Designing a minibinder against a PemK-like, MazF-like toxin

The target is a Bacillales toxin from a type II toxin-antitoxin system.

Target sequence: MYVEIGDIFWFDVTYPSTGETETRPVVIIDIIDDTPVFATFATITGSNIKDFNDRFDKWKVPLFQWEHAGLEKGSYVKANCIAQVEASAFKKEDYIGKIHPYDLKNVNKKVEEFINSEEDPW

Starting binder, 67 residues: MKRFKEIAKIVKKVLKKHGDEAAESVAFEEVSEFFDKNPDKLSPNEKSFYLFYARRKVKRYLEEKSQ

The two are predicted to dock like this:
């Protein structure tokens, strides 16, 4: 499976604090040595506890062009919820679309801020 | 937790000790071994973030050096 920076997929994300897995959009933000790196979207339809914490999360990045990207709702990317997986973990049928370049720039800026903060991920 | 800072220290040591061509792979292996030998309760996603951090630090160092 070939993936590119900016691709958005439905993906099963295992949340570290609970061990539970939720299907959420993820966006490819980097590819290092042929290994994709993704950041996880916050979802409006998540648990009330997760939605409450997401509302106050300083690492959230709003997407302004979410409709252009093929998303159904106004969406945020969580710049602190980053992981790597093999490209074969993504499926063509789970493809949503491509993040708008303006939104990707904002995501990358927040990710750099998070990395430099040296705060714990997830 | 100070795992993030410990990883940065490992990366710095690797960059001083090894040639540029080997630095990324050695840094990845040493960070991975660090977590394997010191089994904190890290999820796969947390471990993969720290490995991403290590690789990005090496990548940036090499890019700055080549400019």
């Amino acid at each position: 499976m070939y993936v590119e920076i900016g691709d958005i997929f439905w993906f099963d994300v295992t949340y570290p604090s609970t061990g539970e897995t939720e299907t959420r959009p993820v966006v490819i933000i980097d590819i290092i040595d042929d290994t994709p790196v993704f950041a996880t979207f916050a979802t409006i339809t998540g648990s009330n506890i997760k939605d409450f914490n997401d509302r106050f999360d300083k690492w959230k990045v709003p997407l302004f062009q979410w409709e252009h990207a093929g998303l159904e709702k106004g969406s945020y990317v969580k710049a602190n919820c980053i992981a790597q997986v093999e490209a074969s973990a993504f499926k063509k049928e789970d493809y949503i679309g491509k993040i708008h370049p303006y939104d990707l720039k904002n995501v990358n800026k927040k990710v750099e801020e998070f990395i430099n903060s040296e705060e714990d991920p997830w | 937790m100070k795992r993030f800072k410990e990883i940065a220290k490992i990366v710095k040591k690797v960059l001083k000790k090894h040639g540029d061509e080997a630095a990324e792979s050695v840094a990845f292996e040493e960070v991975s071994e660090f977590f394997d030998k010191n089994p904190d309760k890290l999820s796969p996603n947390e471990k993969s973030f720290y490995l991403f951090y290590a690789r990005r630090k090496v990548k940036r160092y090499l890019e700055e050096k080549s400019q």

The binder rests mainly on its third helix, where F49 and F52 meet hydrophobic target residues and R55, R56 and R60 pair with acidic ones. F4, in the first helix, touches target E118. All structures and binding effects here are computed predictions, not measurements. Each trial swaps binder residues in the parent, the best design so far.

1. F to V at position 49 replaces a ring that packs against target I82, F114 and P121. Does this undermine the parent's binding? Prediction: Yes, it does. No reliable pose emerges, probably because valine is too short to fill this hydrophobic site.

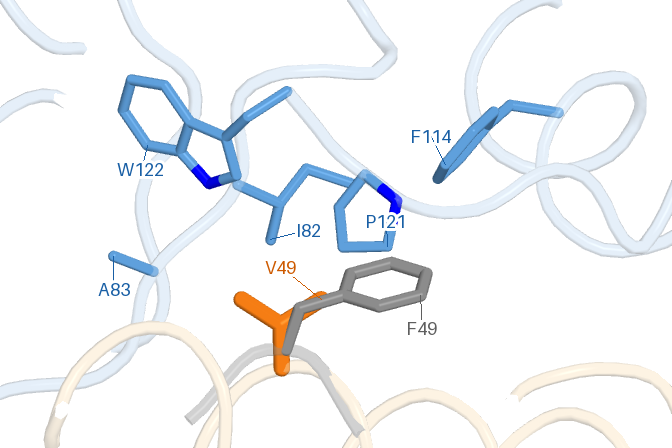
F to V at position 49 near target I82, F114 and P121, with the old side chain gray, the new orange and target residues blue. Each close-up shows one of several predicted models, with close polar atoms joined by dashes; the text follows the consensus of the predictions, so the two can differ.

2. N45 hydrogen-bonds to the target's T14 backbone and touches A83 and W122; R55 contacts target I32 and salt-bridges D33. Do N to L at position 45 and R to T at 55 make the binder stickier? Prediction: No, likely unchanged. L45 trades the hydrogen bond for contact with target P16, while T55 only grazes I32. New packing may offset the lost polar bonds.

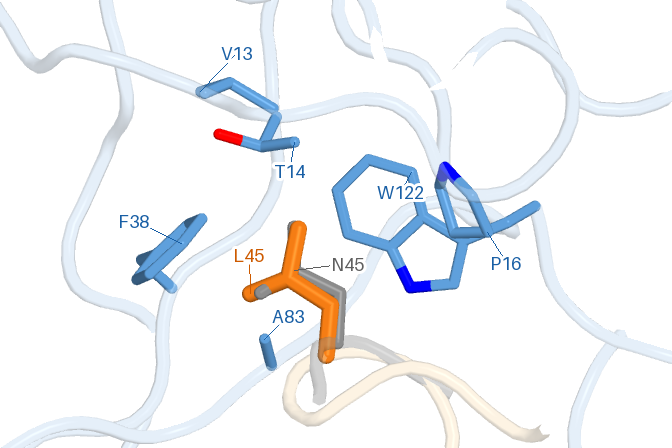
N to L at position 45, near target T14, P16, A83 and W122.

3. L51 grazes target Q84; R56 salt-bridges target D30 and E112 and touches I115. Should L to E at position 51 and R to M at 56 change binding? Prediction: No, they leave it intact. E51 stays peripheral and M56 keeps only I115, suggesting that these salt bridges are dispensable.

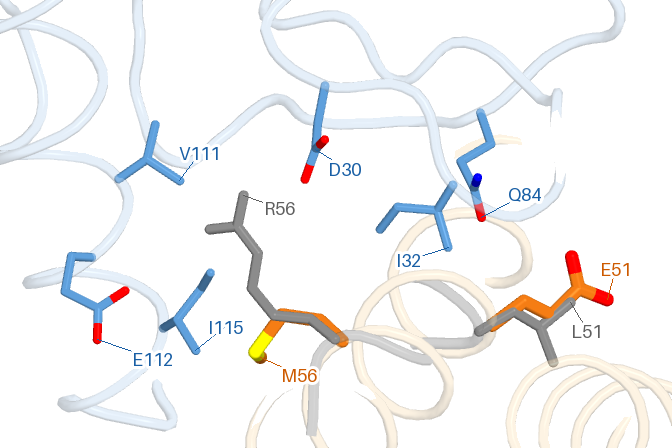
Swaps to E51 and M56, near target D30, Q84, E112 and I115.

4. K2 has no steady contact, and F4 touches target E118. Are K to S at position 2 and F to M at 4 likely to strengthen binding? Prediction: Yes, likely. M4 lies along target E118, E119 and D120, hydrogen-bonding to D120 through its backbone, and S2 brushes D120. Binder A8 and K12 also reach E118. Flexible methionine may suit this loop, though neither swap is tested alone. Both carry forward.

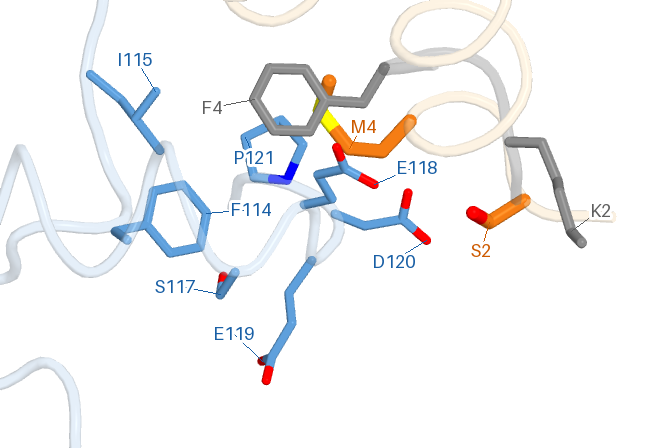
Swaps to S2 and M4, near target E118, E119 and D120.

5. N45 bonds to the target's T14 backbone, and F49 sits against target I82, F114 and P121. Do N to D at position 45 and F to E at 49 improve or worsen binding? Prediction: They worsen it greatly, leaving no dependable pose. Burying charge among hydrophobic residues is a likely cost.

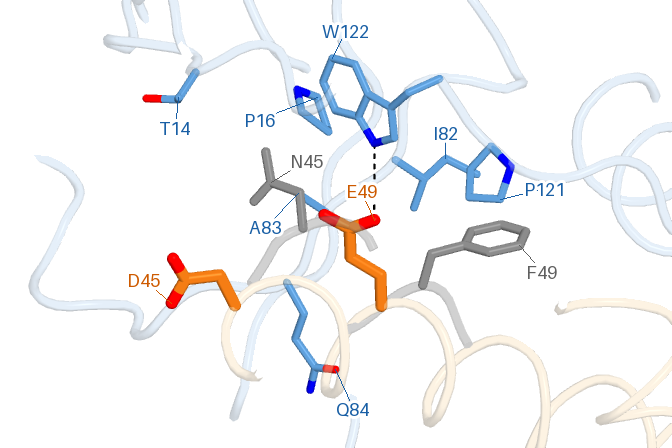
Swaps to D45 and E49, near target T14, I82 and P121.

6. A8 touches target E118, while F52 spans target I32, V37, I82, V111 and I115. Do A to M at position 8 and F to M at 52 undermine the parent? Prediction: Yes, severely. The complex has no convincing arrangement. Methionine may cover this patch less well than a ring, or crowd position 8.

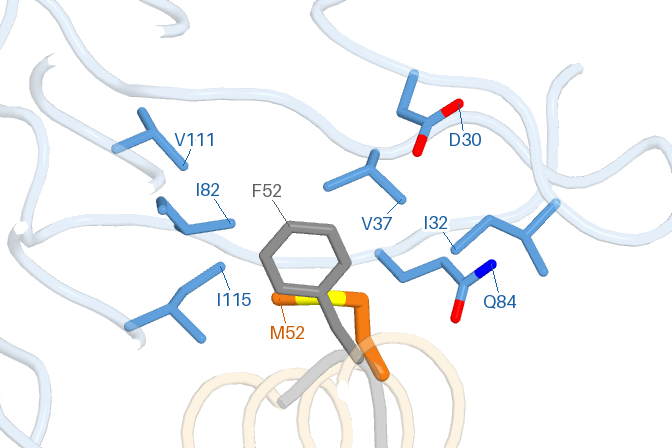
F to M at position 52, near target I32, V37, I82 and I115.

7. R56 pairs with target D30 and E112, and R60 with E112. Does R to P at both positions, 56 and 60, make the binder stickier? Prediction: No, likely far less sticky, with no trustworthy pose. Proline lacks the backbone hydrogen that helices rely on, so the main binding helix probably distorts.

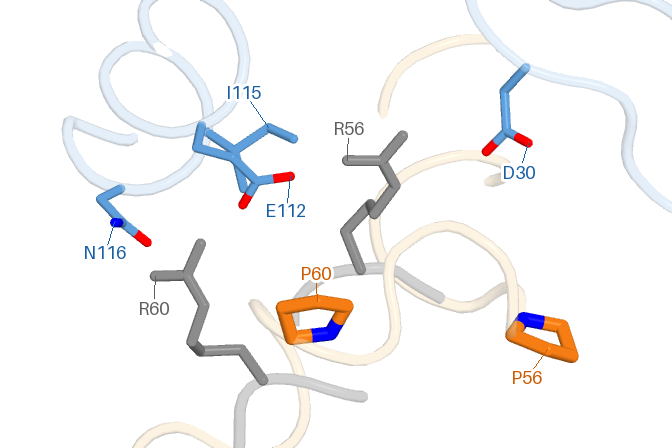
Swaps to P56 and P60, laid onto the parent's pose near target D30 and E112.

8. K12 salt-bridges target E118, and F49 contacts target I82, F114 and P121. Should K to H at position 12 and F to Q at 49 change binding? Prediction: Yes, much for the worse. No settled pose appears. Polar glutamine probably substitutes poorly for the ring, and losing the lysine may contribute.

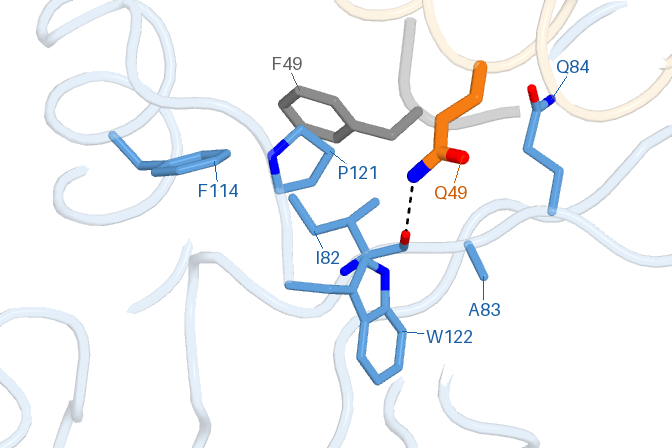
F to Q at position 49, near target I82, F114 and P121.

9. K57 hydrogen-bonds to target N116. Is K to L at position 57 likely to strengthen binding? Prediction: No, it probably weakens it. L57 makes no lasting contact, and the salt bridges from binder K12 and R60 disappear. This edge seems to suit a long, polar side chain.

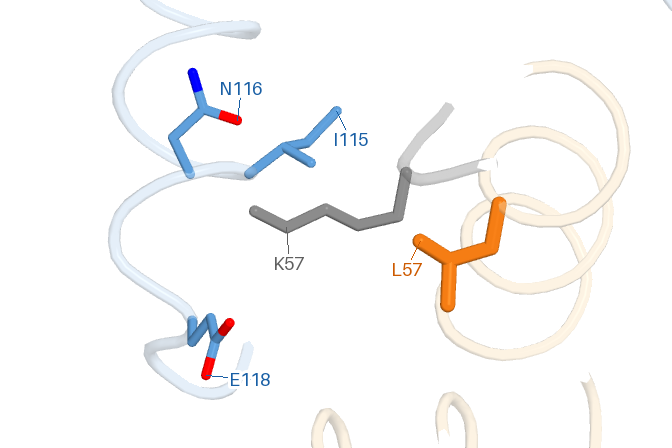
K to L at position 57, near target I115, N116 and E118.

10. R3 brushes target D120, and S43 touches target P16. Do R to D at position 3 and S to K at 43 improve or worsen binding? Prediction: Neither; they look neutral. D3 loses touch and K43 keeps P16, while small gains and losses elsewhere may cancel.

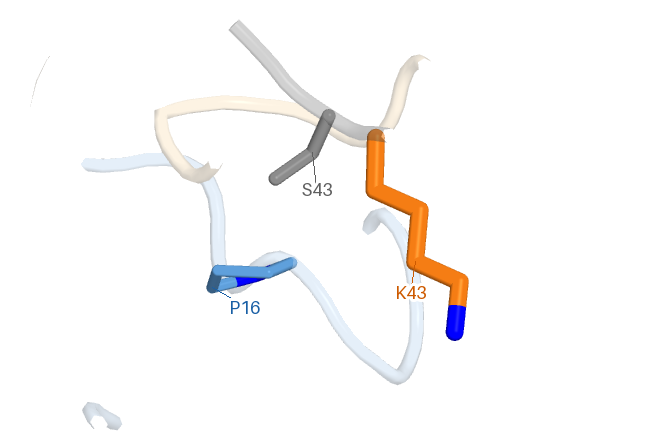
S to K at position 43, beside target P16.

11. F to Y at position 49 adds a hydroxyl to the ring facing target I82, F114 and P121. Does this undermine the parent? Prediction: No, it builds on it substantially. Y49 keeps the same partners, and binder Y50 regains a hydrogen bond to target D120 that lapsed in trial 4. The contacts do not explain so large a gain. The swap carries forward.

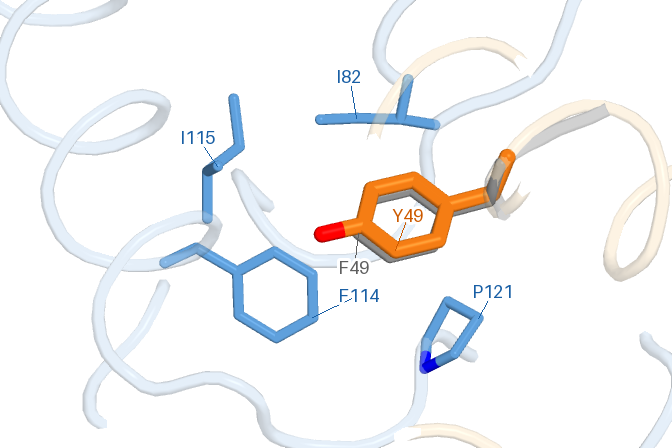
F to Y at position 49, near target I82, F114 and P121.

12. M4 lines target E118 through D120; Y50 bonds to D120 and touches target P121. Do M to K at position 4 and Y to I at 50 make the binder stickier? Prediction: No, likely far less sticky. No credible pose remains. Both swaps may loosen packing on the target's final loop, even though lysine complements its charge.

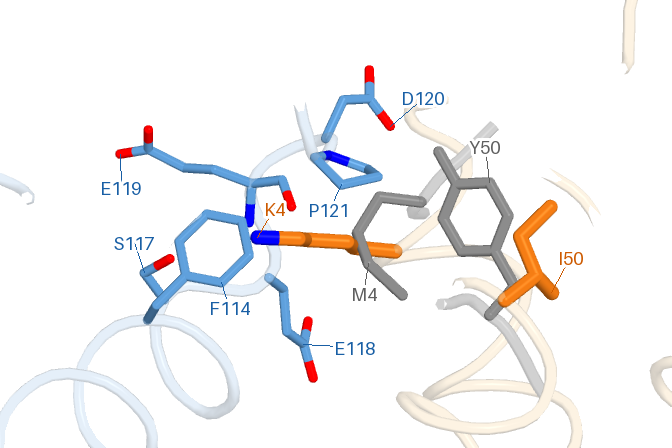
Swaps to K4 and I50, laid onto the parent's pose near target E118, D120 and P121.

13. E46 touches target P16; Y53 packs against target I115 and hydrogen-bonds to E118. Should E to F at position 46 and Y to W at 53 change binding? Prediction: Yes, sharply for the worse, and the pose becomes uncertain. The bulkier side chains may not fit, and tryptophan lacks tyrosine's hydroxyl.

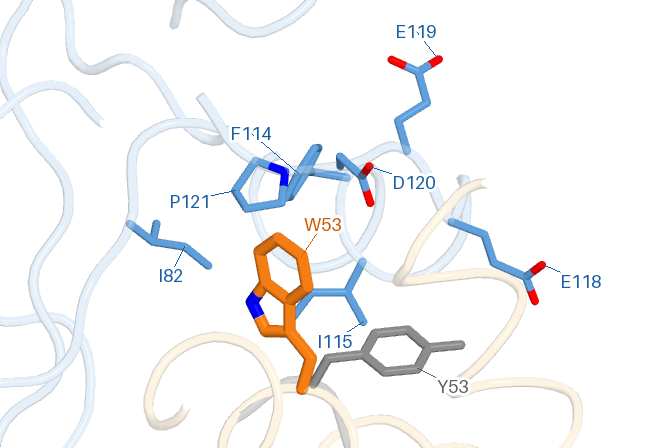
Y to W at position 53, near target F114, I115 and E118.

14. E46 contacts target P16; R55 touches target I32 and salt-bridges D33. Are E to V at position 46 and R to H at 55 likely to strengthen binding? Prediction: Yes, likely. V46 nestles against target P16, P121 and W122, while H55 keeps I32 without the salt bridge. A compact hydrophobic group plausibly suits those rings, though either swap could be responsible. Both carry forward.

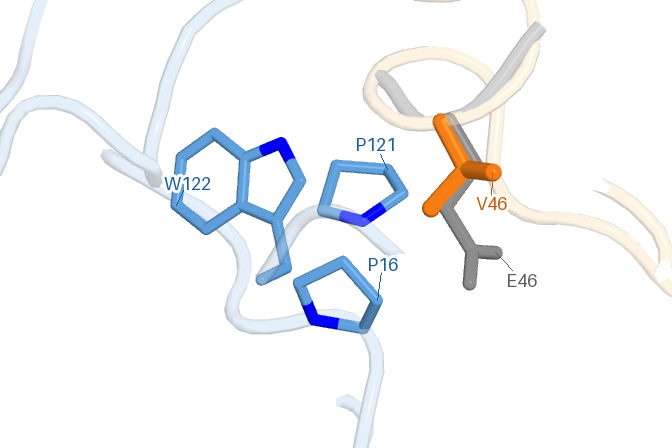
E to V at position 46, near target P16, P121 and W122.

15. R56 contacts target D30, E112 and I115; S66 has no steady partner. Do R to Y at position 56 and S to A at 66 improve or worsen binding? Prediction: They worsen it greatly. Y56 hydrogen-bonds to E112 and keeps I115, and A66 stays clear. Binder V46 and F52 lose target P121 and V111, respectively. Since methionine was tolerated at 56, the rigid ring is a likelier cause than the lost charge.

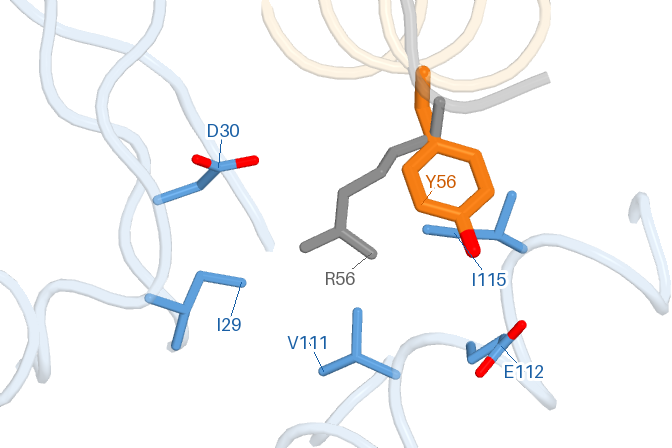
R to Y at position 56, near target D30, E112 and I115.

16. R to K at position 56 shortens the side chain bridging target D30 and E112. Does this undermine the parent? Prediction: No, it keeps pace. K56 retains D30 and I115 but drops E112, again suggesting that a long, flexible chain suffices.

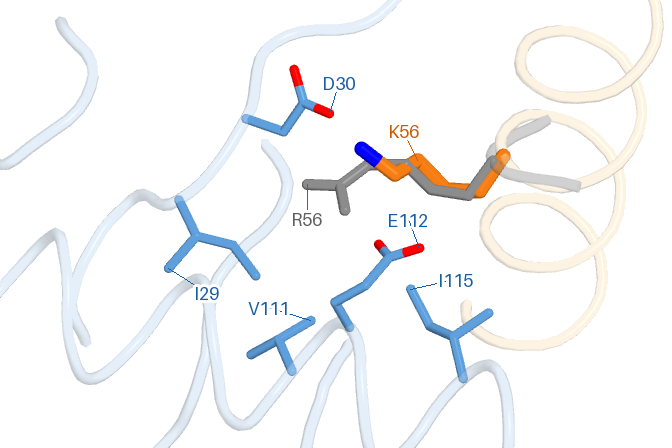
R to K at position 56, near target D30, E112 and I115.

17. M4 lies along target E118 through D120; N45 contacts target T14, A83 and W122. Do M to R at position 4 and N to Y at 45 make the binder stickier? Prediction: No, likely less sticky. Y45 adds target V13, P16 and F38, and R4 bonds to the E118 backbone but loses D120. Binder A8 also leaves E118. Poorer packing on that loop may outweigh the added contacts.

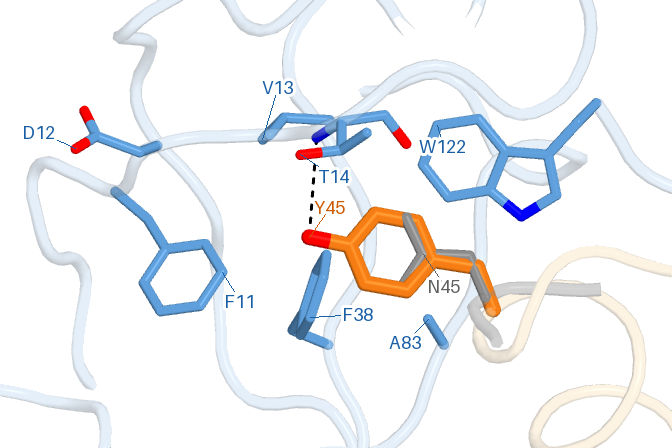
N to Y at position 45, near target V13, T14, F38 and W122.

The best design comes from trial 14 and is predicted to bind far better than the start. It carries S2, M4, V46, Y49 and H55.

Final sequence: MSRMKEIAKIVKKVLKKHGDEAAESVAFEEVSEFFDKNPDKLSPNVKSYYLFYAHRKVKRYLEEKSQ

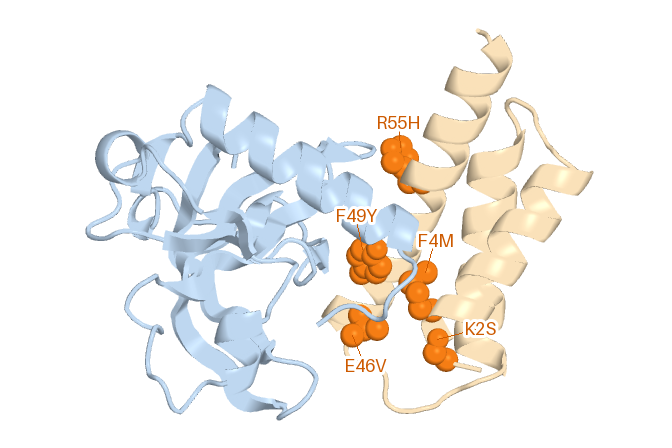
The final complex, with the target pale blue, the binder pale orange and side chains that differ from the start as orange spheres.

The predictions favor an unbroken third helix with an aromatic center: tyrosine at binder position 49 against target I82, F114 and P121, and phenylalanine at 52 across I32, V37 and I115. On evidence from paired swaps, they also favor keeping Y50 and Y53, with valine at 46 against target P16 and W122 and methionine at 4 along the acidic loop. Position 56 suits a long, flexible side chain, and 57 a lysine reaching target N116, while 55 needs no salt bridge. They disfavor small or polar replacements for the ring at 49, prolines in the helix and, less certainly, positive charge at 4 or bulky rings at 46 and 56.